Mutating a minibinder against a Mucilaginibacter sigma factor

The target was a sigma24-family RNA polymerase sigma subunit from Mucilaginibacter, possibly just one domain of it: MLADTDDGALLGLLHNKNTRREAFEQVLKKYQQKIYFFLRRTGLEHEVTDELVQDVFLKFWKLPNAEQESNSLIITLYRLSVARLKNSHPAGLQGLTQQEQIIVVLKTQEDFDFQEIAQIVAIPVNEVRSLFKTGIIKINDQL

The starting design was an 89-residue minibinder: MSEEKSFEELVREKIARYVGDPDDVIRFRLNPDSPAYRELWTEIMLYMIDNLSDEDIAAYRRRQREEYRRLREEYPELYEEARRRVRRR

Modelled complex:
């Protein structure tokens, strides 16, 4: 996980109409690539991914202040990303369900811990651990 | 009646300024990791929140899909080469 003390400041600036746009620009610069490659790593092609990343940040921009603050900035962006994946593109890779693949990618490539992943995918942490184990076993069986 | 340039036309003109060579437009559009692409992408997002309704954004996306389809149909080998480079990331 890339926790950054600047994120709290950015959230505060987003809630002031005079600084909101500049804060959003910094959010885009900081997180656009992370969200893009997360979505790619779940199996999407560039063209679809580019649109979905835009949707994530447009949705974030339109969130009420309370929802923007309900989690850390990075957790909120990844929650929005997972929600878009589940609604739009239910594909898994290598015999994994989409949910298994999302959890494996979040753990192994996005470097979240299981508690953070549970917040991102809205599933109890013990279920996340079980799905991760199942996903890893499936991947290893195919080597 | 004269119409303002569509947002897609403005984006195409800006890409042309970055690349100069028409064949490089495909490589630019399919190079999400480059600083120039990321700068343009950020400018597009800021333009969207400042100036575009949801309907305008939908129209822009339809034109973008058409442009990707056109490039893929007209330059299939170059397009697939560029897509392979993106996949390796």

The site was mostly helical, with a hydrophobic patch formed by target F24, L28, V53, F57, L58 and W61. Around it lay an acidic stretch (E45, E47, D50, E51, D55), basic residues including R21, R40 and K62, and polar ones such as Q32, Q33, H46 and Q54. The binder's third helix lay across the patch, while its fourth and fifth faced the acids.

None of these binders was made or assayed, so every structure and outcome is a prediction. Each variant was built on the best design so far, the current lead, and compared with it. All mutations are in the binder.

The run began with Y68K+Y79F. Y68 had packed against target H46 and E47 and hydrogen-bonded to H46, while Y79 had hydrogen-bonded to E47. The variant came out behind in the prediction. Both replacements merely rested against target E47, suggesting that the tyrosines' hydrogen bonds mattered.

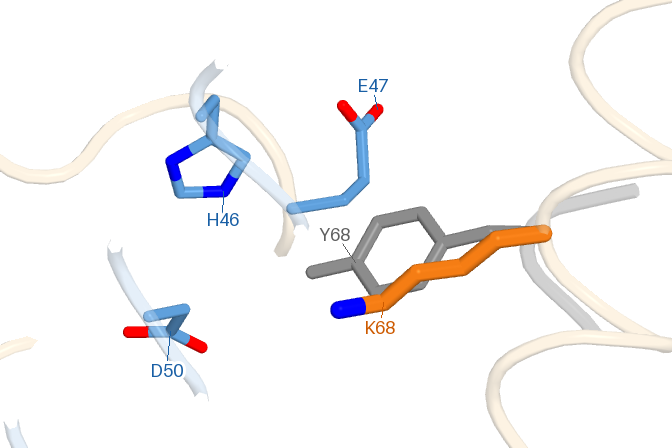
Y68K beside target H46, E47 and D50, with the old side chain gray, the new one orange and target residues blue. These views use one predicted model apiece and draw its polar contacts as dashes; the description keeps to bonds found in a majority of the models.

R29Y+M45F changed an arginine with a backbone hydrogen bond to target H46 and a methionine lying against target L28, Q54, F57 and L58. Computed binding fell sharply. Y29 only grazed H46, F45 traded F57 for V53, and binder W41 lost several contacts. A rigid ring may have fitted poorly where flexible methionine had settled in.

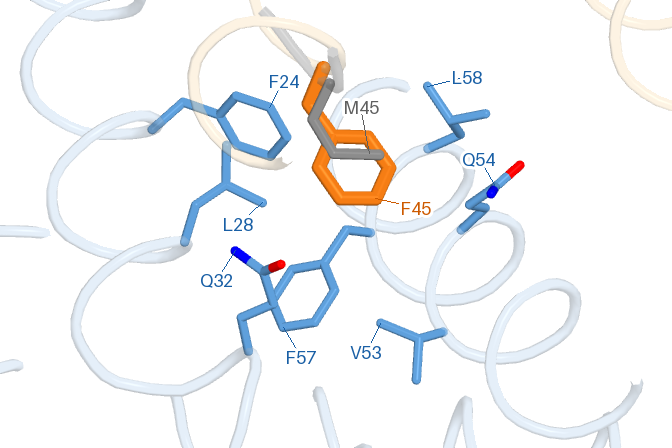
M45F among target L28, V53, Q54, F57 and L58.

In W41F+R65T, the original tryptophan had spanned target L28, Q32, V53, Q54 and F57 and hydrogen-bonded to target D50, and R65 had paired with target E51. Computed binding went down. F41 no longer reached L28 or F57 and had no donor for D50, while T65 scarcely met E51. Both replacements were probably too small.

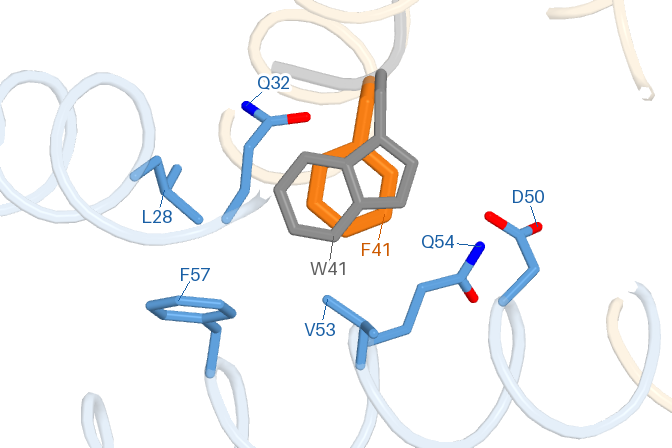
W41F with target L28, Q32, D50, V53, Q54 and F57.

I44A+R87E trimmed an isoleucine that just brushed target Q54 and reversed the charge of an arginine paired with target E45. This finished behind in the prediction. A44 made no lasting contact, and E87 found a new partner in target R40. With one salt bridge exchanged for another, the contacts offered no clear explanation.

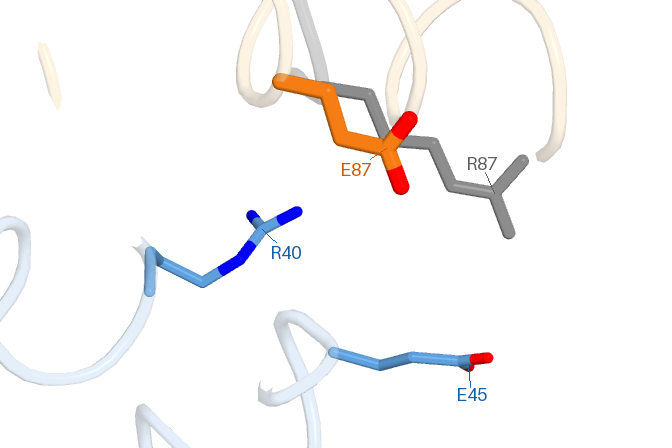
R87E near target R40 and E45.

D50Y+R65H altered two salt bridges, from binder D50 to target R21 and from binder R65 to target E51. Computed binding dropped. Y50 lay against target R21 and W61 and bonded to the R21 backbone, while H65 hydrogen-bonded to E51. These neutral contacts apparently did not repay the lost charge pairs.

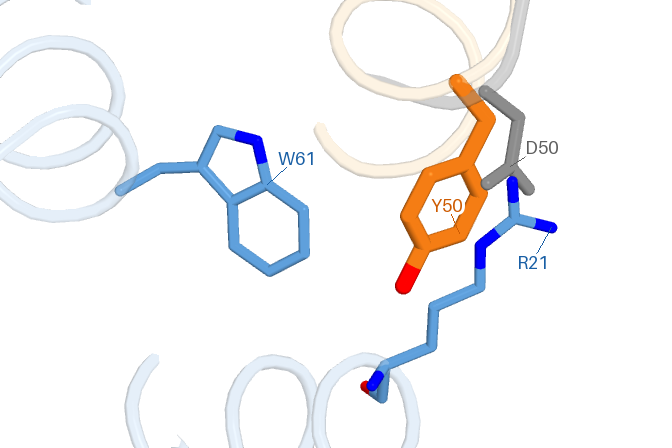
Binder D50Y beside target R21 and W61.

I44L+R83Y revisited the marginal I44 and replaced an arginine bridging target E45 and E47. The prediction put it behind the current lead. L44 had no persistent target contact, and Y83 packed against and hydrogen-bonded to E45 alone, perhaps a poor exchange for the salt bridges.

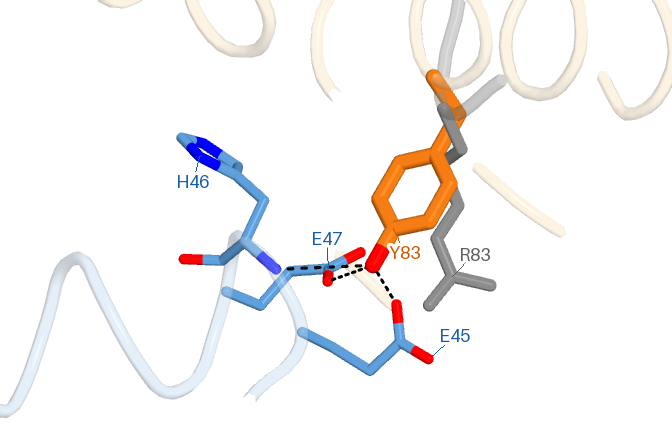
R83Y with target E45, H46 and E47.

Next came D33N+R61Y. D33 had hydrogen-bonded to target Q33, and R61 had lain against target E51 while pairing with D55. Computed binding was essentially unchanged, and the current lead stayed. N33 kept its bond and added target F37, while Y61 packed against target E51 and Q54 and bonded to the D55 backbone. The D55 salt bridge therefore looked replaceable.

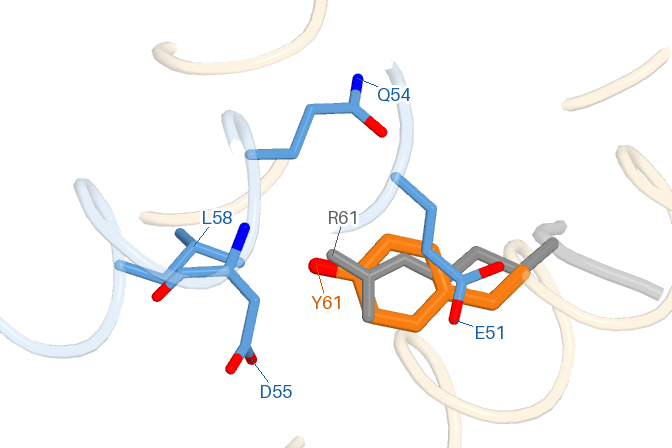
R61Y with target E51, Q54, D55 and L58.

Y37D+W41Y changed both binder residues that hydrogen-bonded to target D50, including the tryptophan on the hydrophobic patch. It came out far behind in the prediction. D37 lost touch with the target, and Y41, like F41, missed target L28 and F57. Reduced coverage of the patch was a likely cause, possibly compounded by placing an acid near target D50.

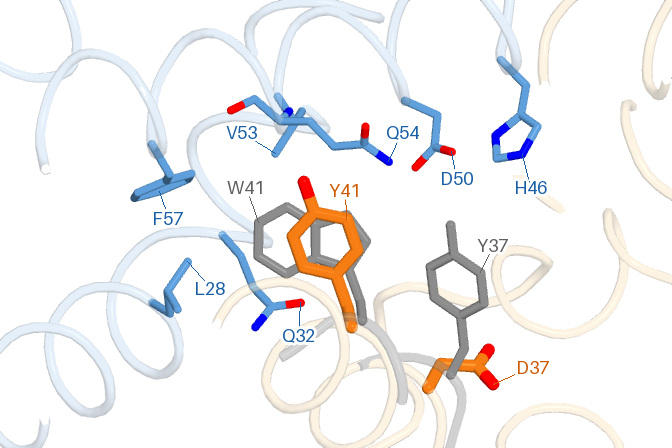
W41Y and Y37D with target L28, Q32, H46, D50, V53, Q54 and F57.

R61L+R65L put leucines in place of the arginines paired with target D55 and E51, respectively. Computed binding went down steeply. L61 lay against target E51 and Q54, L65 lay against target E47 and V48, and binder W41 lost part of its packing. Covering acids without offering them a polar partner was probably costly.

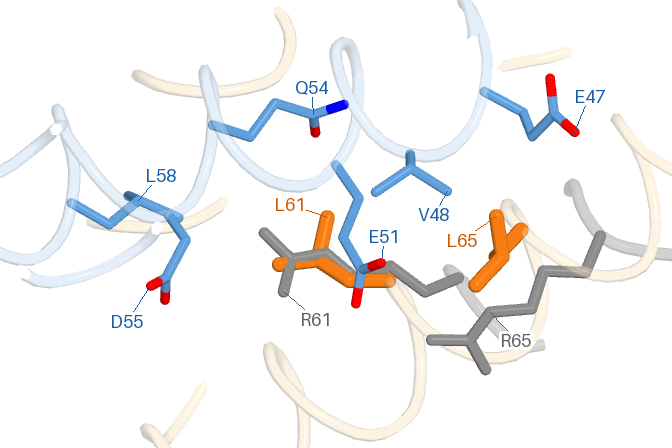
R61L and R65L with target E47, V48, E51, Q54 and D55.

M45F+D50S combined a change at the methionine on the hydrophobic patch with one at the aspartate paired with target R21. The prediction placed it well behind. S50 still hydrogen-bonded to R21, but F45 again missed target F57, and this time binder W41 lost F57 too. That repetition cast suspicion on the phenylalanine, although it was never tried alone.

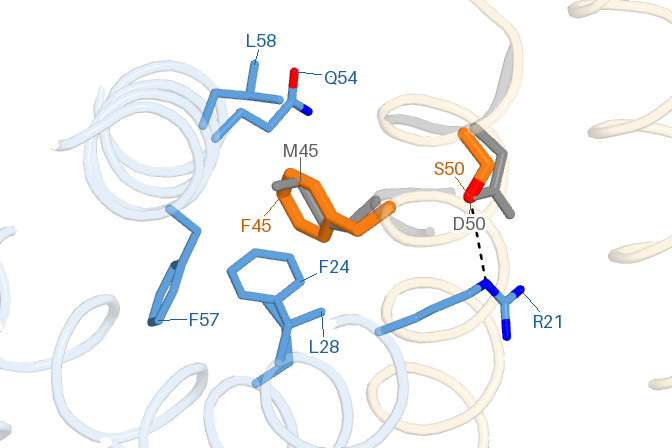
Binder M45F and D50S with target R21, L28, Q54, F57 and L58.

In L46S+R83M, the original leucine had packed against target R21, E25 and L28, and the arginine had bridged target E45 and E47. There was a large fall in computed binding. S46 offered only a hydrogen bond to R21, and M83 rested on target H46. The variant probably suffered from giving up hydrophobic cover and charge pairing together.

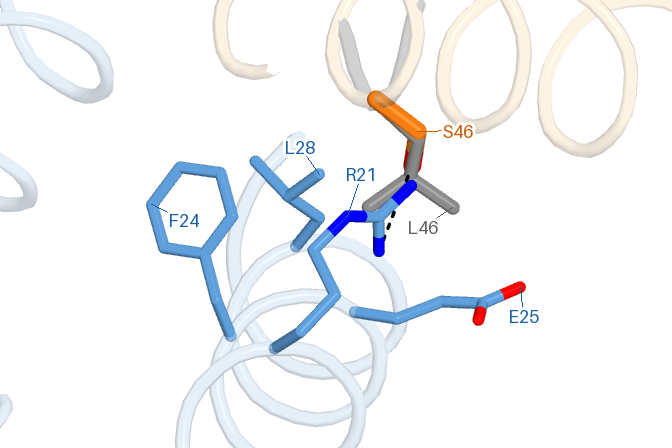
L46S with target R21, F24, E25 and L28.

R61H+R83E replaced the arginine paired with target D55 and the one bridging target E45 and E47. This variant came out ahead in the prediction and became the current lead. H61 stayed against target E51 and hydrogen-bonded to Q54, while E83 formed a salt bridge with target R40. Binder R72 now paired with E45 and E47, so glutamate may have added a partner without leaving those acids unattended. Neither mutation could be credited separately.

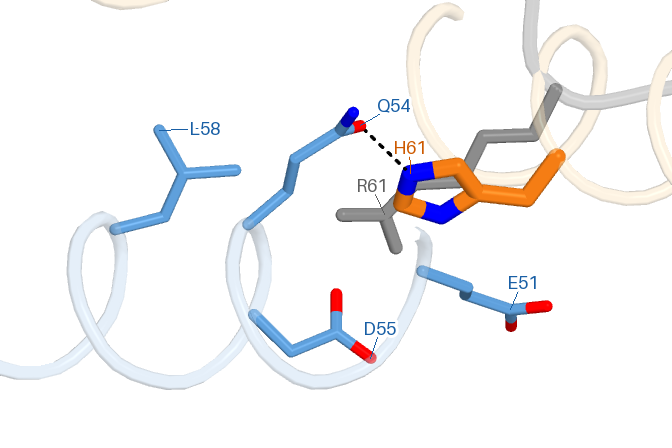
R61H with target E51, Q54, D55 and L58.

On that background, L46R+R72M changed the leucine against target R21, E25 and L28 and the arginine serving target E45 and E47. Computed binding declined. R46 gained a salt bridge to E25 but gave up the leucine's packing, and M72 made no sustained contact. The new charge pair apparently could not cover both losses.

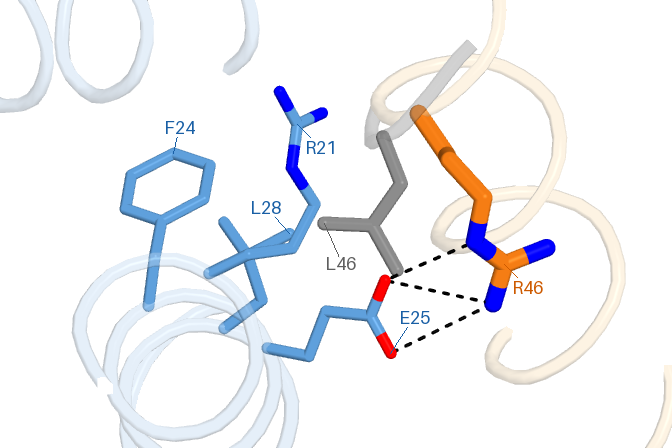
L46R beside target R21, F24, E25 and L28.

Y37L+H61N replaced a tyrosine hydrogen-bonded to target D50 and the histidine touching target E51 and Q54. The prediction had it level with the current lead, which was retained. N61 reproduced the histidine's contacts, while L37 made no regular contact. A neutral polar residue seemed sufficient at 61, and the tyrosine's bond seemed dispensable.

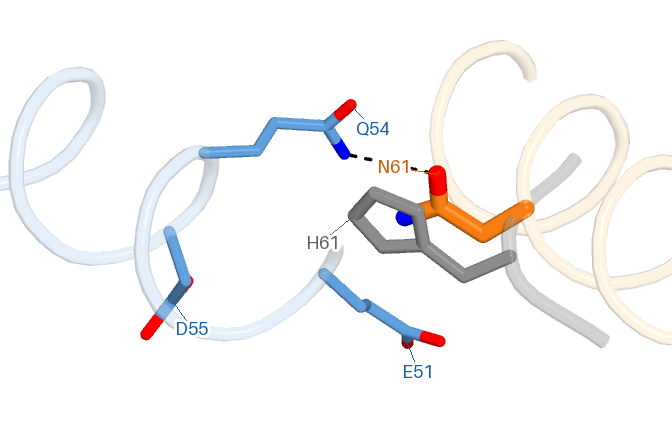
H61N with target E51, Q54 and D55.

T42V+H61R removed a hydroxyl and restored the original arginine. In the current lead, T42 packed against target E25, L28 and K29 and hydrogen-bonded to Q32, while H61 met target E51 and Q54. Computed binding went down. V42 kept only L28 and K29, whereas R61 retained the histidine's contacts and regained target D55. The lost hydroxyl may have mattered, or arginine may have suited 61 less well than its contacts implied.

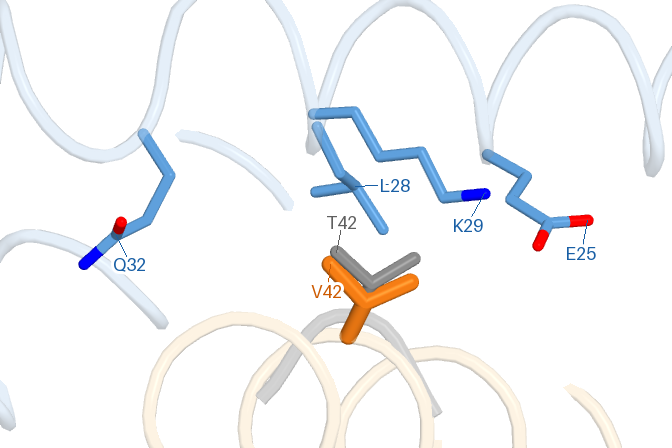
T42V with target E25, L28, K29 and Q32.

In R38S+D50Q, the original arginine had lain along target K29, Q32 and Q33, hydrogen-bonding to the latter two, and binder D50 had paired with target R21. Computed binding held steady, and neither mutation was kept. S38 preserved the backbone bond to Q32, while Q50 both packed against and hydrogen-bonded to R21. Neither original charge appeared essential.

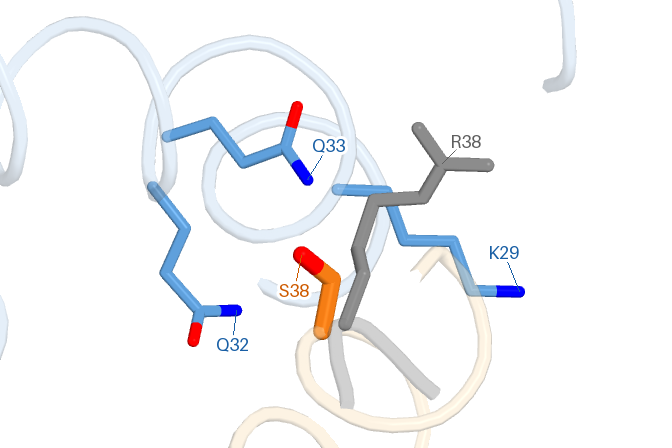
R38S with target K29, Q32 and Q33.

L30F+M45L changed a leucine resting on target H46 and the methionine against target L28, Q54, F57 and L58. It fell behind in the prediction. F30 kept H46, and L45 picked up target F24 but lost F57. Every replacement at 45 had now missed F57, suggesting that methionine's unbranched reach was useful.

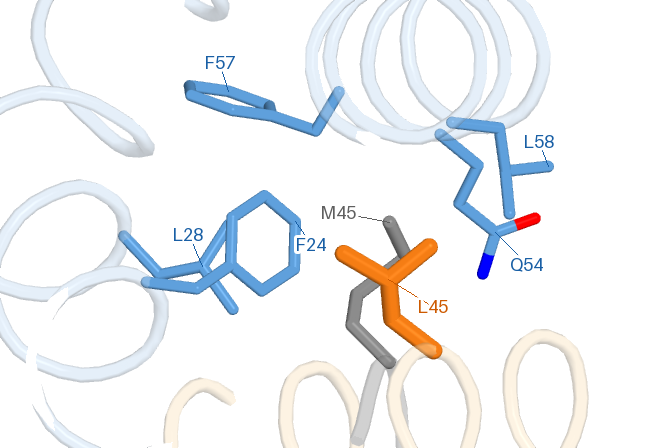
M45L among target F24, L28, Q54, F57 and L58.

Y37N+I49S put small polar residues in place of the tyrosine bonded to target D50 and an isoleucine packed against target F24 and W61. The computed binding was weaker. N37 had no stable contact, and S49 touched W61 but not F24. Since losing the tyrosine's bond had been tolerated before, the lost hydrophobic packing was the likelier cause.

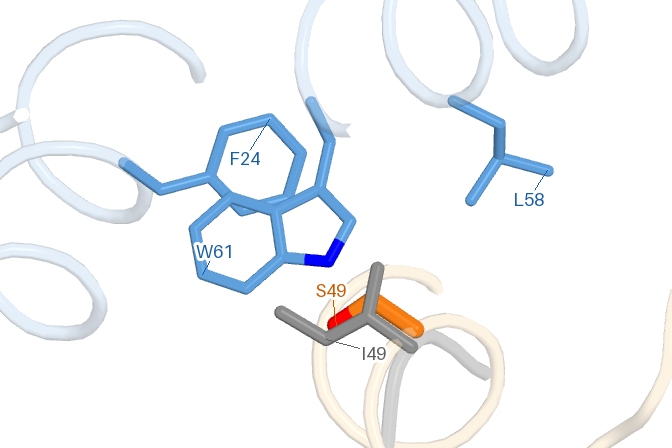
I49S with target F24, L58 and W61.

I44K+R72K introduced lysines at an isoleucine with no consistent target contact and at the arginine bridging target E45 and E47. Computed binding went up, and this became the current lead. K72 kept both salt bridges, K44 still made no lasting contact, and binder W41 regained target L28 and Q32. That recovery also occurred in variants that fell behind, so the contacts did not explain the gain.

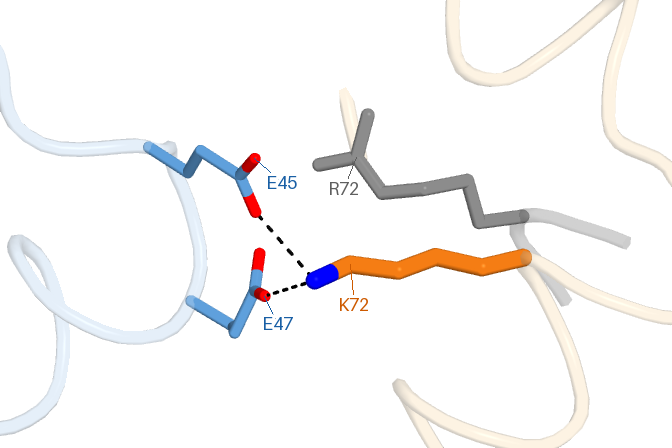
R72K with target E45 and E47.

The best design carried I44K+R61H+R72K+R83E and came out ahead of the start in the prediction, with a confidently modelled interface: MSEEKSFEELVREKIARYVGDPDDVIRFRLNPDSPAYRELWTEKMLYMIDNLSDEDIAAYHRRQREEYRRLKEEYPELYEEAERRVRRR

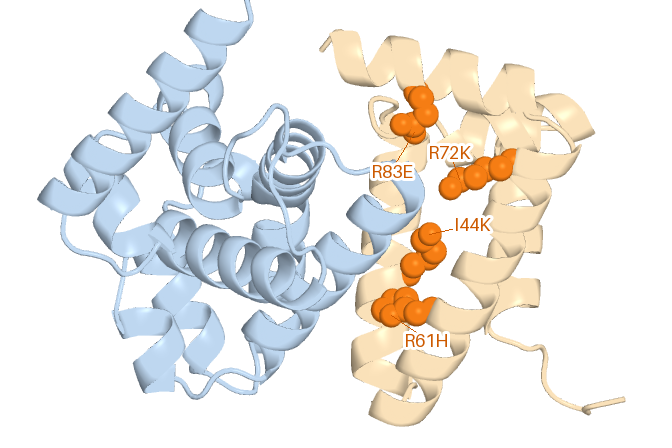
The final complex, with the target pale blue, the binder pale orange and the side chains that differ from the start as orange spheres.

Because mutations always came in pairs, preferences at single positions remained inferences. The predictions favored a well-filled hydrophobic center on the binder's third helix: tryptophan at 41, spanning target L28 to F57 and bonding to target D50; methionine at 45, reaching target F57; and aliphatic residues such as L46 and I49, covering target L28, F24 and W61. Variants with smaller rings at 41, phenylalanine or leucine at 45, or polar residues at 46 or 49 all fell behind.

Around that center, the predictions favored polar partners matched to the target: arginine at 65 for target E51, a positive residue at 72 for target E45 and E47, tyrosines at 68 and 79 for target H46 and E47, and glutamate at 83 for target R40. Binder position 61 accepted histidine or asparagine facing target Q54, and binder position 50 accepted aspartate or glutamine facing target R21. The changes to avoid were stripping polar partners from the acidic stretch and trading central packing for an extra hydrogen bond or salt bridge.